# Nanobody mutations against a Sphingobacterium XRE family regulator

The surface covered by this nanobody was a largely helical patch near the N-terminus of an XRE family transcriptional regulator from Sphingobacterium, together with a loop and helix from later in the chain. All structures here were predictions, and effects on binding were computed from them rather than measured.

Target sequence: MEKKKKSKDIDSDFLSIKSLFESGIIKSMRLLESQAPTNMAKALGLNYNSYLDKLQHPDKFTFRHIFKMANLCNLDADLIYELIKKQTKHL

Starting nanobody: EVQLVESGGGLVQPGGSLRLSCAASGGTLSDSVVGWFRQAPGKEREFVAAISFSDGKTAYADSVKGRFTISADNSKNTAYLQMNSLKPEDTAVYYCAKLGGYGSIDWGQGTLVTVSS

Predicted complex (target, then binder):
Amino acid sequence: MEKKKKSKDIDSDFLSIKSLFESGIIKSMRLLESQAPTNMAKALGLNYNSYLDKLQHPDKFTFRHIFKMANLCNLDADLIYELIKKQTKHL
Amino acid sequence: EVQLVESGGGLVQPGGSLRLSCAASGGTLSDSVVGWFRQAPGKEREFVAAISFSDGKTAYADSVKGRFTISADNSKNTAYLQMNSLKPEDTAVYYCAKLGGYGSIDWGQGTLVTVSS
Repeated sequence: MEKKKKSKDIDSDFLSIKSLFESGIIKSMRLLESQAPTNMAKALGLNYNSYLDKLQHPDKFTFRHIFKMANLCNLDADLIYELIKKQTKHL
Repeated sequence: EVQLVESGGGLVQPGGSLRLSCAASGGTLSDSVVGWFRQAPGKEREFVAAISFSDGKTAYADSVKGRFTISADNSKNTAYLQMNSLKPEDTAVYYCAKLGGYGSIDWGQGTLVTVSS
């Protein structure tokens, strides 16, 4: 009866991130600083400051981070990759 | 092509409540994620809340958690945003958007919410 649910309901915590990518409103990874940043940092295995640094310099995310972020948000990883690519094409 | 129309905005005193509606035509929301966004004067558009029509999962911006509730009515093809304990900082034009694919969003005209004494 009382269903103990979900050992992790990460999709709900990250639905805002999914919305920003799928809507196309996101123009910079830095926007994620205000979208459950502590929870995402923890989910990626990063301390908070390291996560914020990567949001400011998105070329520092590994492919492992990108794929995990996409899975956590139930999001096409290409959407994350393409934004990072646009922000780092100066490299 | 799904078109979304926002309604329910208005002038309200601090501490008051409003309920916004986001009605869709030209297609169904039943497999979609709908998000509410807002844009205050001089600021960029920001996320407020979202709901998945397929499973009812929700998300909220930290600034509105505990005060705003998003809901969906599949039979009316409509999403709602119940806004309680409104503050002057909630003053903005509120927009809803259908999500779930690539490409640009067709933003509507929005609905103005003014919280002022």

Numbering ran sequentially along each chain, without an antibody scheme. Each round mutated the incumbent, the best nanobody so far. The starting design had no reliable pose on the target.

## Round 1: phenylalanine in place of Ala59

This CDR2 mutation ranked lower than the start and was dropped. Neither version docked convincingly, so contacts could not explain the cost of the bulky ring.

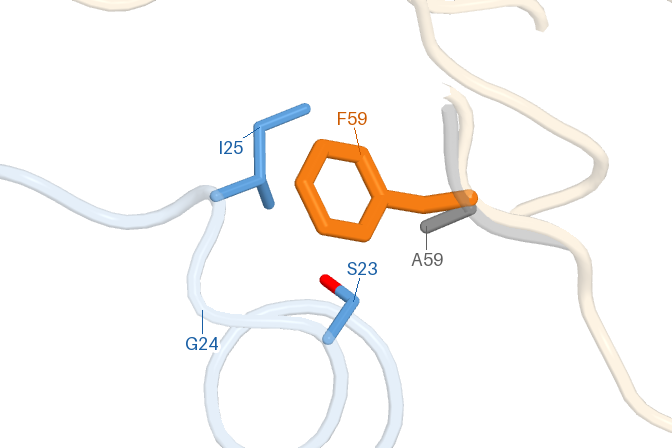
Phenylalanine in place of Ala59 near target Ser23, Gly24 and Ile25, with the old side chain overlaid in gray, the new one orange and target residues blue. Dashes in these pictures mark polar contacts in a single prediction; the text counts only contacts that most of the models share.

## Round 2: glutamate in place of Thr58

Adding a negative charge to CDR2 was predicted to be neutral. The pose remained uncertain, and threonine stayed.

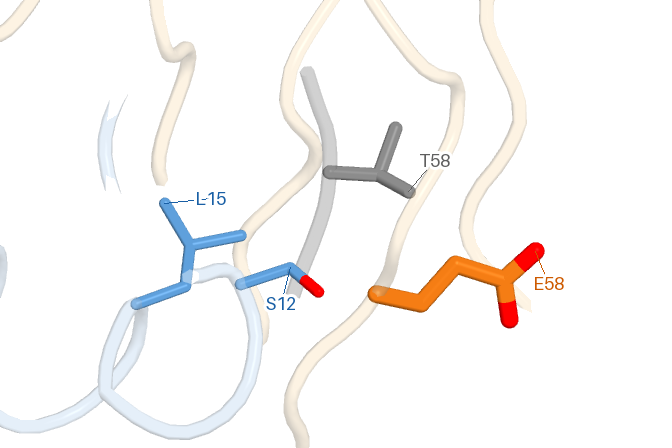
Glutamate in place of Thr58, with target Ser12 and Leu15.

## Round 3: aspartate in place of Tyr102

The ranking hardly moved when this CDR3 ring became a short acid. No dependable pose emerged, and the start remained the incumbent.

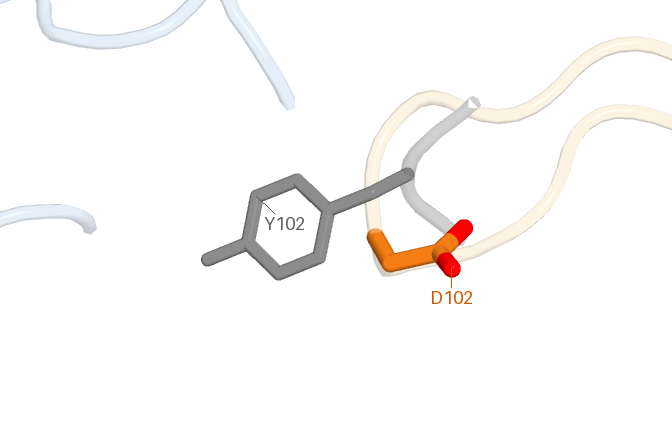
Aspartate in place of Tyr102, overlaid, with no target residue close enough to draw.

## Round 4: arginine in place of Lys57, alanines in place of Gly100 and Ile105

These mutations were predicted to improve binding, and all were kept. A credible pose appeared, with Arg57 in CDR2 lying against target Ile10 and hydrogen-bonding to its backbone. In CDR3, Ala100 brushed target Glu22, and Ala105 brushed Glu22 and Ser23. Arginine's hydrogen-bond donors and a smaller residue at 105 may both have helped, but no mutation was tested alone.

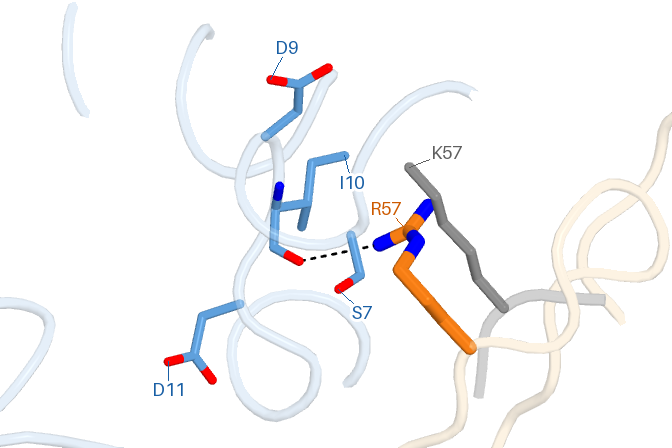
Arginine in place of Lys57, with target Asp9, Ile10 and Asp11.

## Round 5: tryptophan in place of Arg57, methionine in place of Gly103

The modelled interaction got much weaker, and the pair was rejected. Arg57 had bonded to target Ile10, while Gly103 had skimmed target Phe21, Glu22, Gly24 and Leu79. The variant had no reliable pose, perhaps through losing that bond or crowding the space beside the glycine.

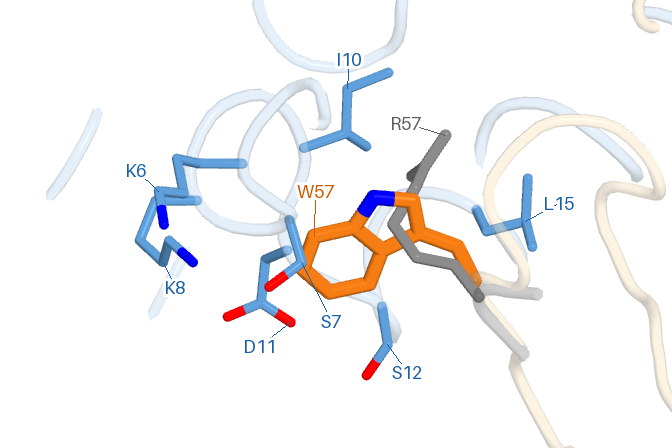
Tryptophan in place of Arg57, overlaid on the earlier pose near target Ile10, Asp11 and Leu15.

## Round 6: valine in place of Ser104

This CDR3 mutation was predicted to be strongly deleterious. Serine had only grazed target Glu22, yet with valine the pose became uncertain. A branched, nonpolar side chain may have suited the loop or its acidic neighbour poorly. Serine stayed.

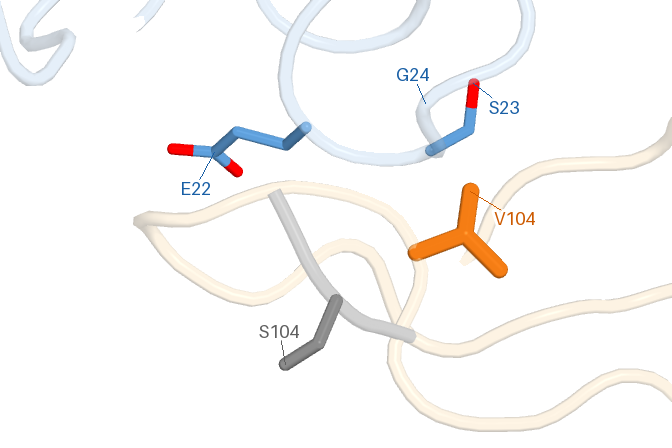
Valine in place of Ser104, overlaid on the earlier pose near target Glu22, Ser23 and Gly24.

## Round 7: glutamate in place of Leu99, leucine in place of Gly101

The variant ranked far lower and was discarded. Leu99 had rested on target Ser19, Glu22 and Ser23, and Gly101 had lightly touched target Glu22, Asp76 and Leu79. No convincing pose survived. Repulsion between the new glutamate and Glu22 was plausible, although the leucine could also have contributed.

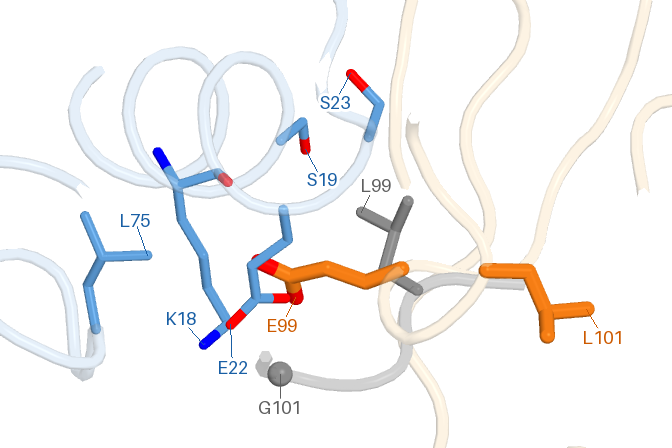
Glutamate in place of Leu99 and leucine in place of Gly101, overlaid on the earlier pose near target Lys18, Ser19 and Glu22.

## Round 8: serine in place of Ala59, methionine in place of Tyr102, proline in place of Gly103

Together these were predicted to impair binding, and none was kept. Ala59 had sat against target Leu15 and Ser16, Tyr102 against target Asp76, and Gly103 near target Phe21 and Glu22. The variant did not dock reliably. Proline may have restricted CDR3, but the effects could not be separated.

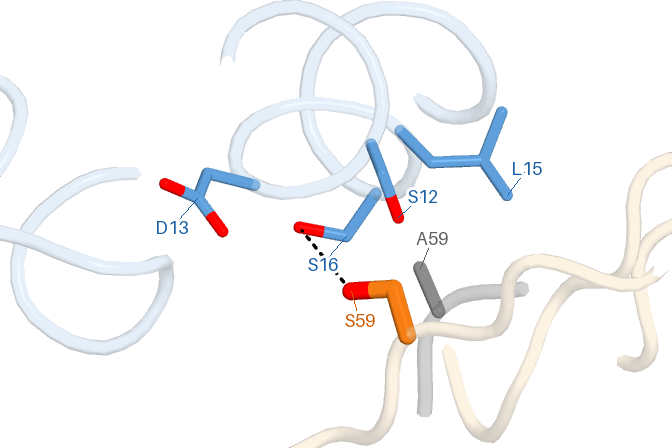
Serine in place of Ala59, with target Leu15 and Ser16.

## Round 9: arginine in place of Gly101

This mutation was predicted to be beneficial and joined the incumbent. Where glycine had made only glancing contacts, arginine lay against target Asp76 and hydrogen-bonded to the backbone of target Asn74. Its long, positive side chain apparently suited this polar loop well enough to outweigh the like charge of nearby target Lys18.

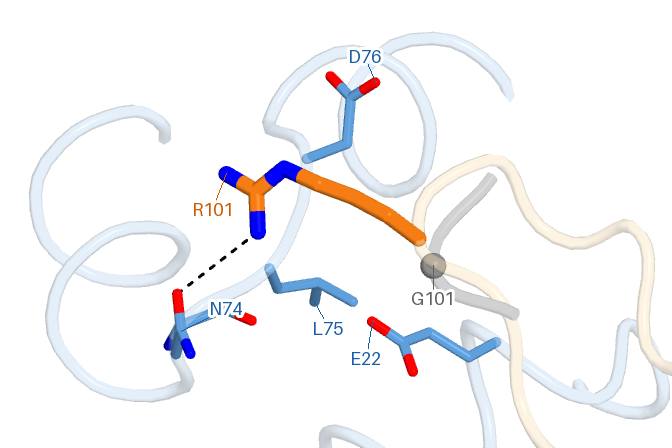
Arginine in place of Gly101, with target Glu22, Asn74, Leu75 and Asp76.

## Round 10: alanine in place of Val33, serine in place of Gly103, leucine in place of Ala105

Predicted binding fell sharply, so the incumbent stood. Val33 in CDR1 had leaned on target Leu15, while Gly103 and Ala105 had both skirted target Glu22. The pose became unreliable, possibly from reduced hydrophobic contact at 33, added bulk in CDR3, or both.

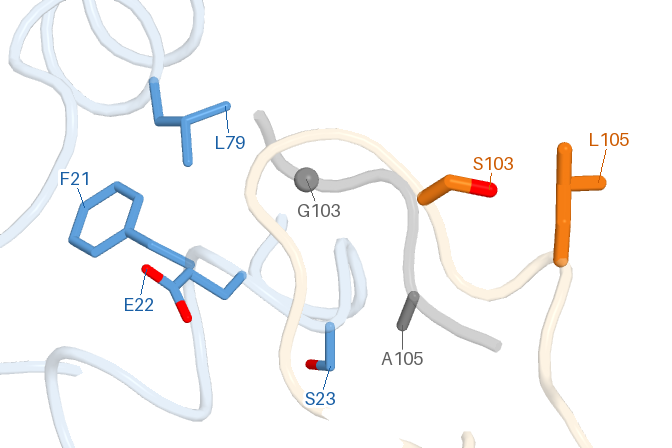
Serine in place of Gly103 and leucine in place of Ala105, overlaid on the earlier pose near target Phe21, Glu22 and Ser23.

## Round 11: glutamate in place of Ala59

The mutant ranked far below the incumbent and was dropped. Alanine's methyl group had nestled against target Leu15 and Ser16, whereas glutamate gave no trustworthy pose. A larger, charged group probably fitted poorly against the leucine, with target aspartates also nearby.

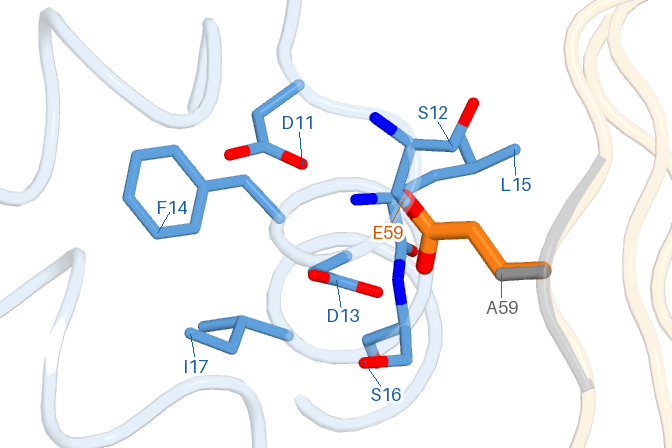
Glutamate in place of Ala59, overlaid on the earlier pose near target Asp13, Leu15 and Ser16.

## Round 12: tyrosine in place of Ile51, asparagine in place of Tyr102

The modelled interaction got stronger, and both mutations were carried forward. Ile51 in CDR2 had grazed target Leu15, but tyrosine made no consistent target contact. Asn102 kept the old ring's light touch on target Leu79 and lost the one on Asp76. These contacts did not explain the gain.

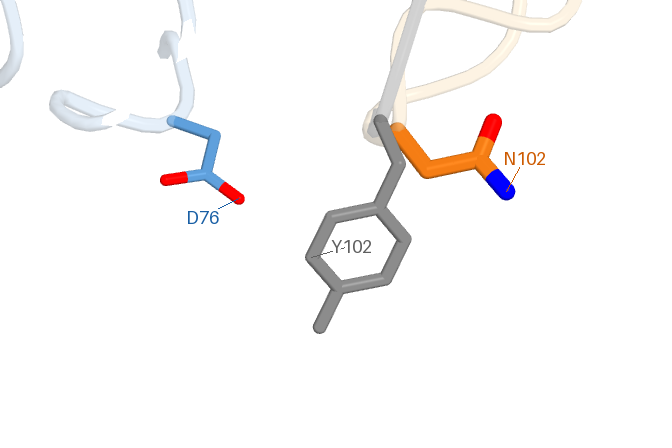
Asparagine in place of Tyr102, with target Asp76.

## Round 13: glutamine in place of Val33

This mutation was predicted to be deleterious, and valine stayed. Valine had contacted target Leu15 and Lys18, but glutamine retained only Lys18, and nanobody Arg101 lost a hydrogen bond to target Asn74. Ala100 gained a backbone hydrogen bond with target Glu22, and Ala105 settled against target Ser23. Those gains apparently could not offset the losses, suggesting that Leu15 needed a nonpolar partner here.

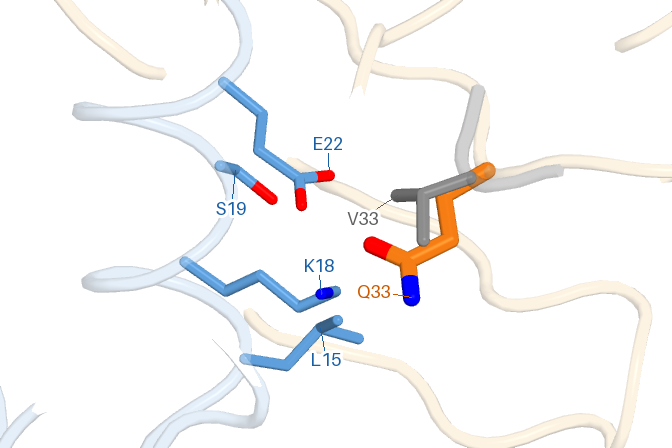
Glutamine in place of Val33, with target Leu15, Lys18, Ser19 and Glu22.

## Round 14: lysine in place of Ala59, serine in place of Ala105

The pair ranked lower and was set aside. Lys59 preserved the contacts with target Leu15 and Ser16, and Ser105 added a hydrogen bond to the backbone of target Glu22. However, framework Phe47 lost its packing against target Leu20, which may have cost more than the bond supplied.

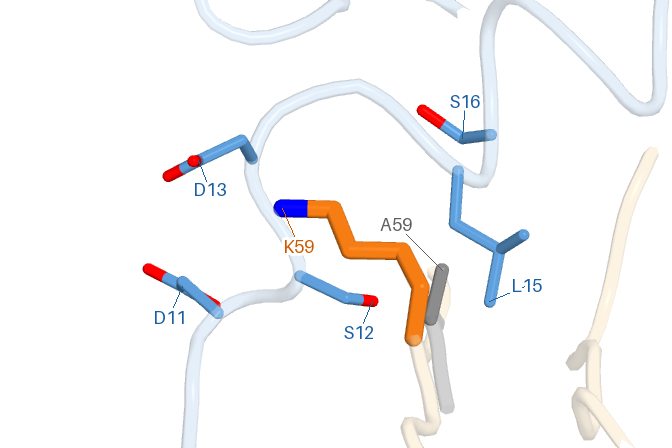
Lysine in place of Ala59, with target Asp13, Leu15 and Ser16.

## Round 15: glycine in place of Ala50, serine in place of Ala59, threonine in place of Asn102

This combination was predicted to impair binding severely and was rejected. Ala50 in CDR2 had pressed on target Leu15, whereas glycine merely brushed Leu15 and Ser19. Ser59 and Thr102 kept their predecessors' contacts, and Ala105 gained packing on target Ser23. Poorer nonpolar cover of Leu15 was a possible cause, though no mutation was isolated.

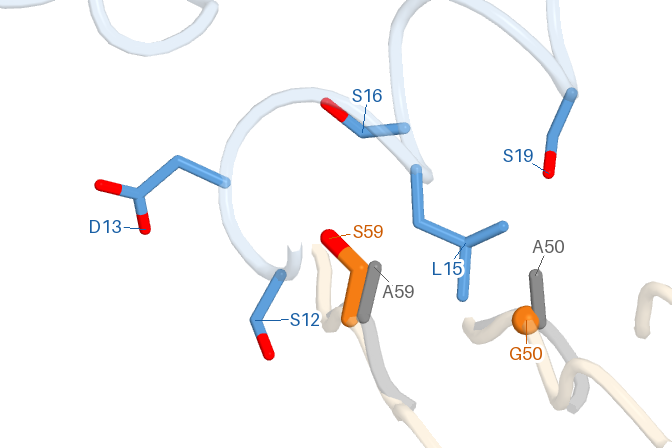
Serine in place of Ala59 and glycine in place of Ala50, with target Leu15, Ser16 and Ser19.

## Round 16: tyrosine in place of Arg57

The modelled interaction weakened greatly, and arginine was retained. In this incumbent it had only lightly touched target Ile10, Asp11 and Leu15. Tyrosine found no lasting contact, the pose shifted, and nanobody Arg101 came off target Asp76. As with the earlier tryptophan, a ring may have been a poor substitute for a flexible positive charge near Asp11.

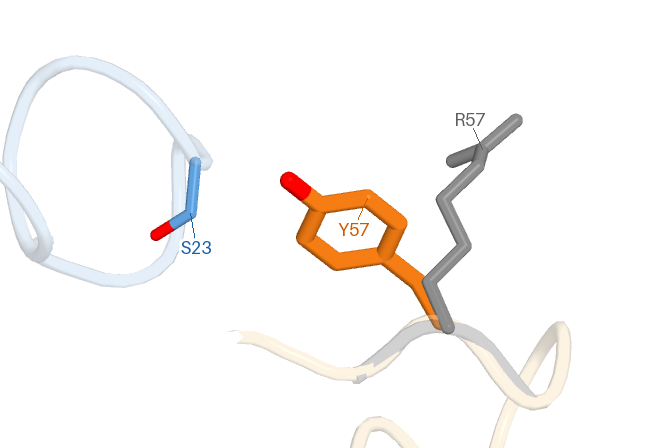
Tyrosine in place of Arg57, with the old binder overlaid on the new pose and target Ser23 drawn.

## Round 17: leucine in place of Ala100, threonine in place of Ala105

This variant ranked much lower and was not adopted. Both alanines had just reached target Glu22, and Ala105 also Ser23. With the larger side chains no reliable pose remained, suggesting limited room at one or both positions.

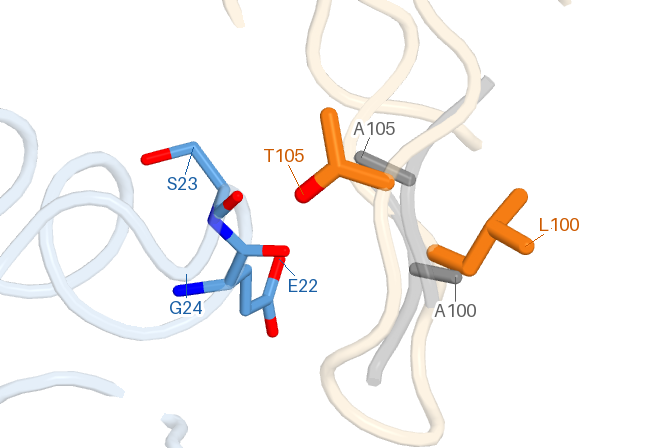
Leucine in place of Ala100 and threonine in place of Ala105, overlaid on the earlier pose near target Glu22, Ser23 and Gly24.

## The resulting design and the target's preferences

The best design came from round 12. It carried Tyr51, Arg57, Ala100, Arg101, Asn102 and Ala105, ranked far higher than the start, and had a confidently predicted interface.

Final nanobody: EVQLVESGGGLVQPGGSLRLSCAASGGTLSDSVVGWFRQAPGKEREFVAAYSFSDGRTAYADSVKGRFTISADNSKNTAYLQMNSLKPEDTAVYYCAKLARNGSADWGQGTLVTVSS

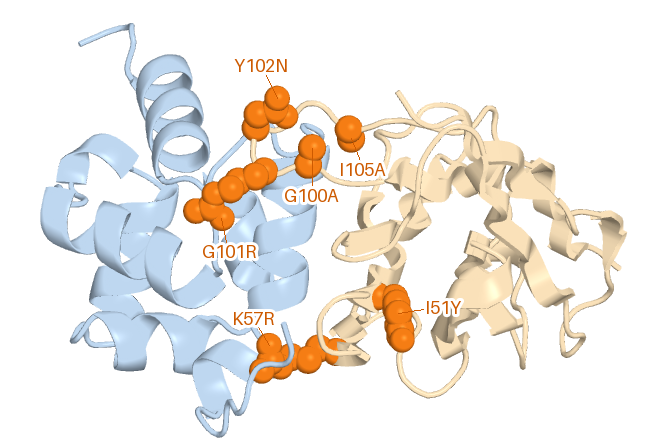
The whole complex, with the target pale blue, the nanobody pale orange and mutated side chains as orange spheres.

The predictions favored nonpolar cover along the target helix, with compact Val33, Ala50 and Ala59 around target Leu15, and Leu99 across target Ser19, Glu22 and Ser23. Framework aromatics, never mutated, extended that cover: Phe47 on target Ser16, Ser19 and Leu20, and Phe37 and Trp107 on target Ser23 and Ile25.

At the edges, the models preferred arginine at nanobody position 101, bonding to the backbone and side chain of target Asn74 beside Asp76, and at 57, near target Ile10 and Asp11. They disfavored polar or charged replacements facing Leu15, rings at 57, and valine at 104. Combined mutations also argued, less directly, against an acid at 99 and against bulk at 100, 103 and 105.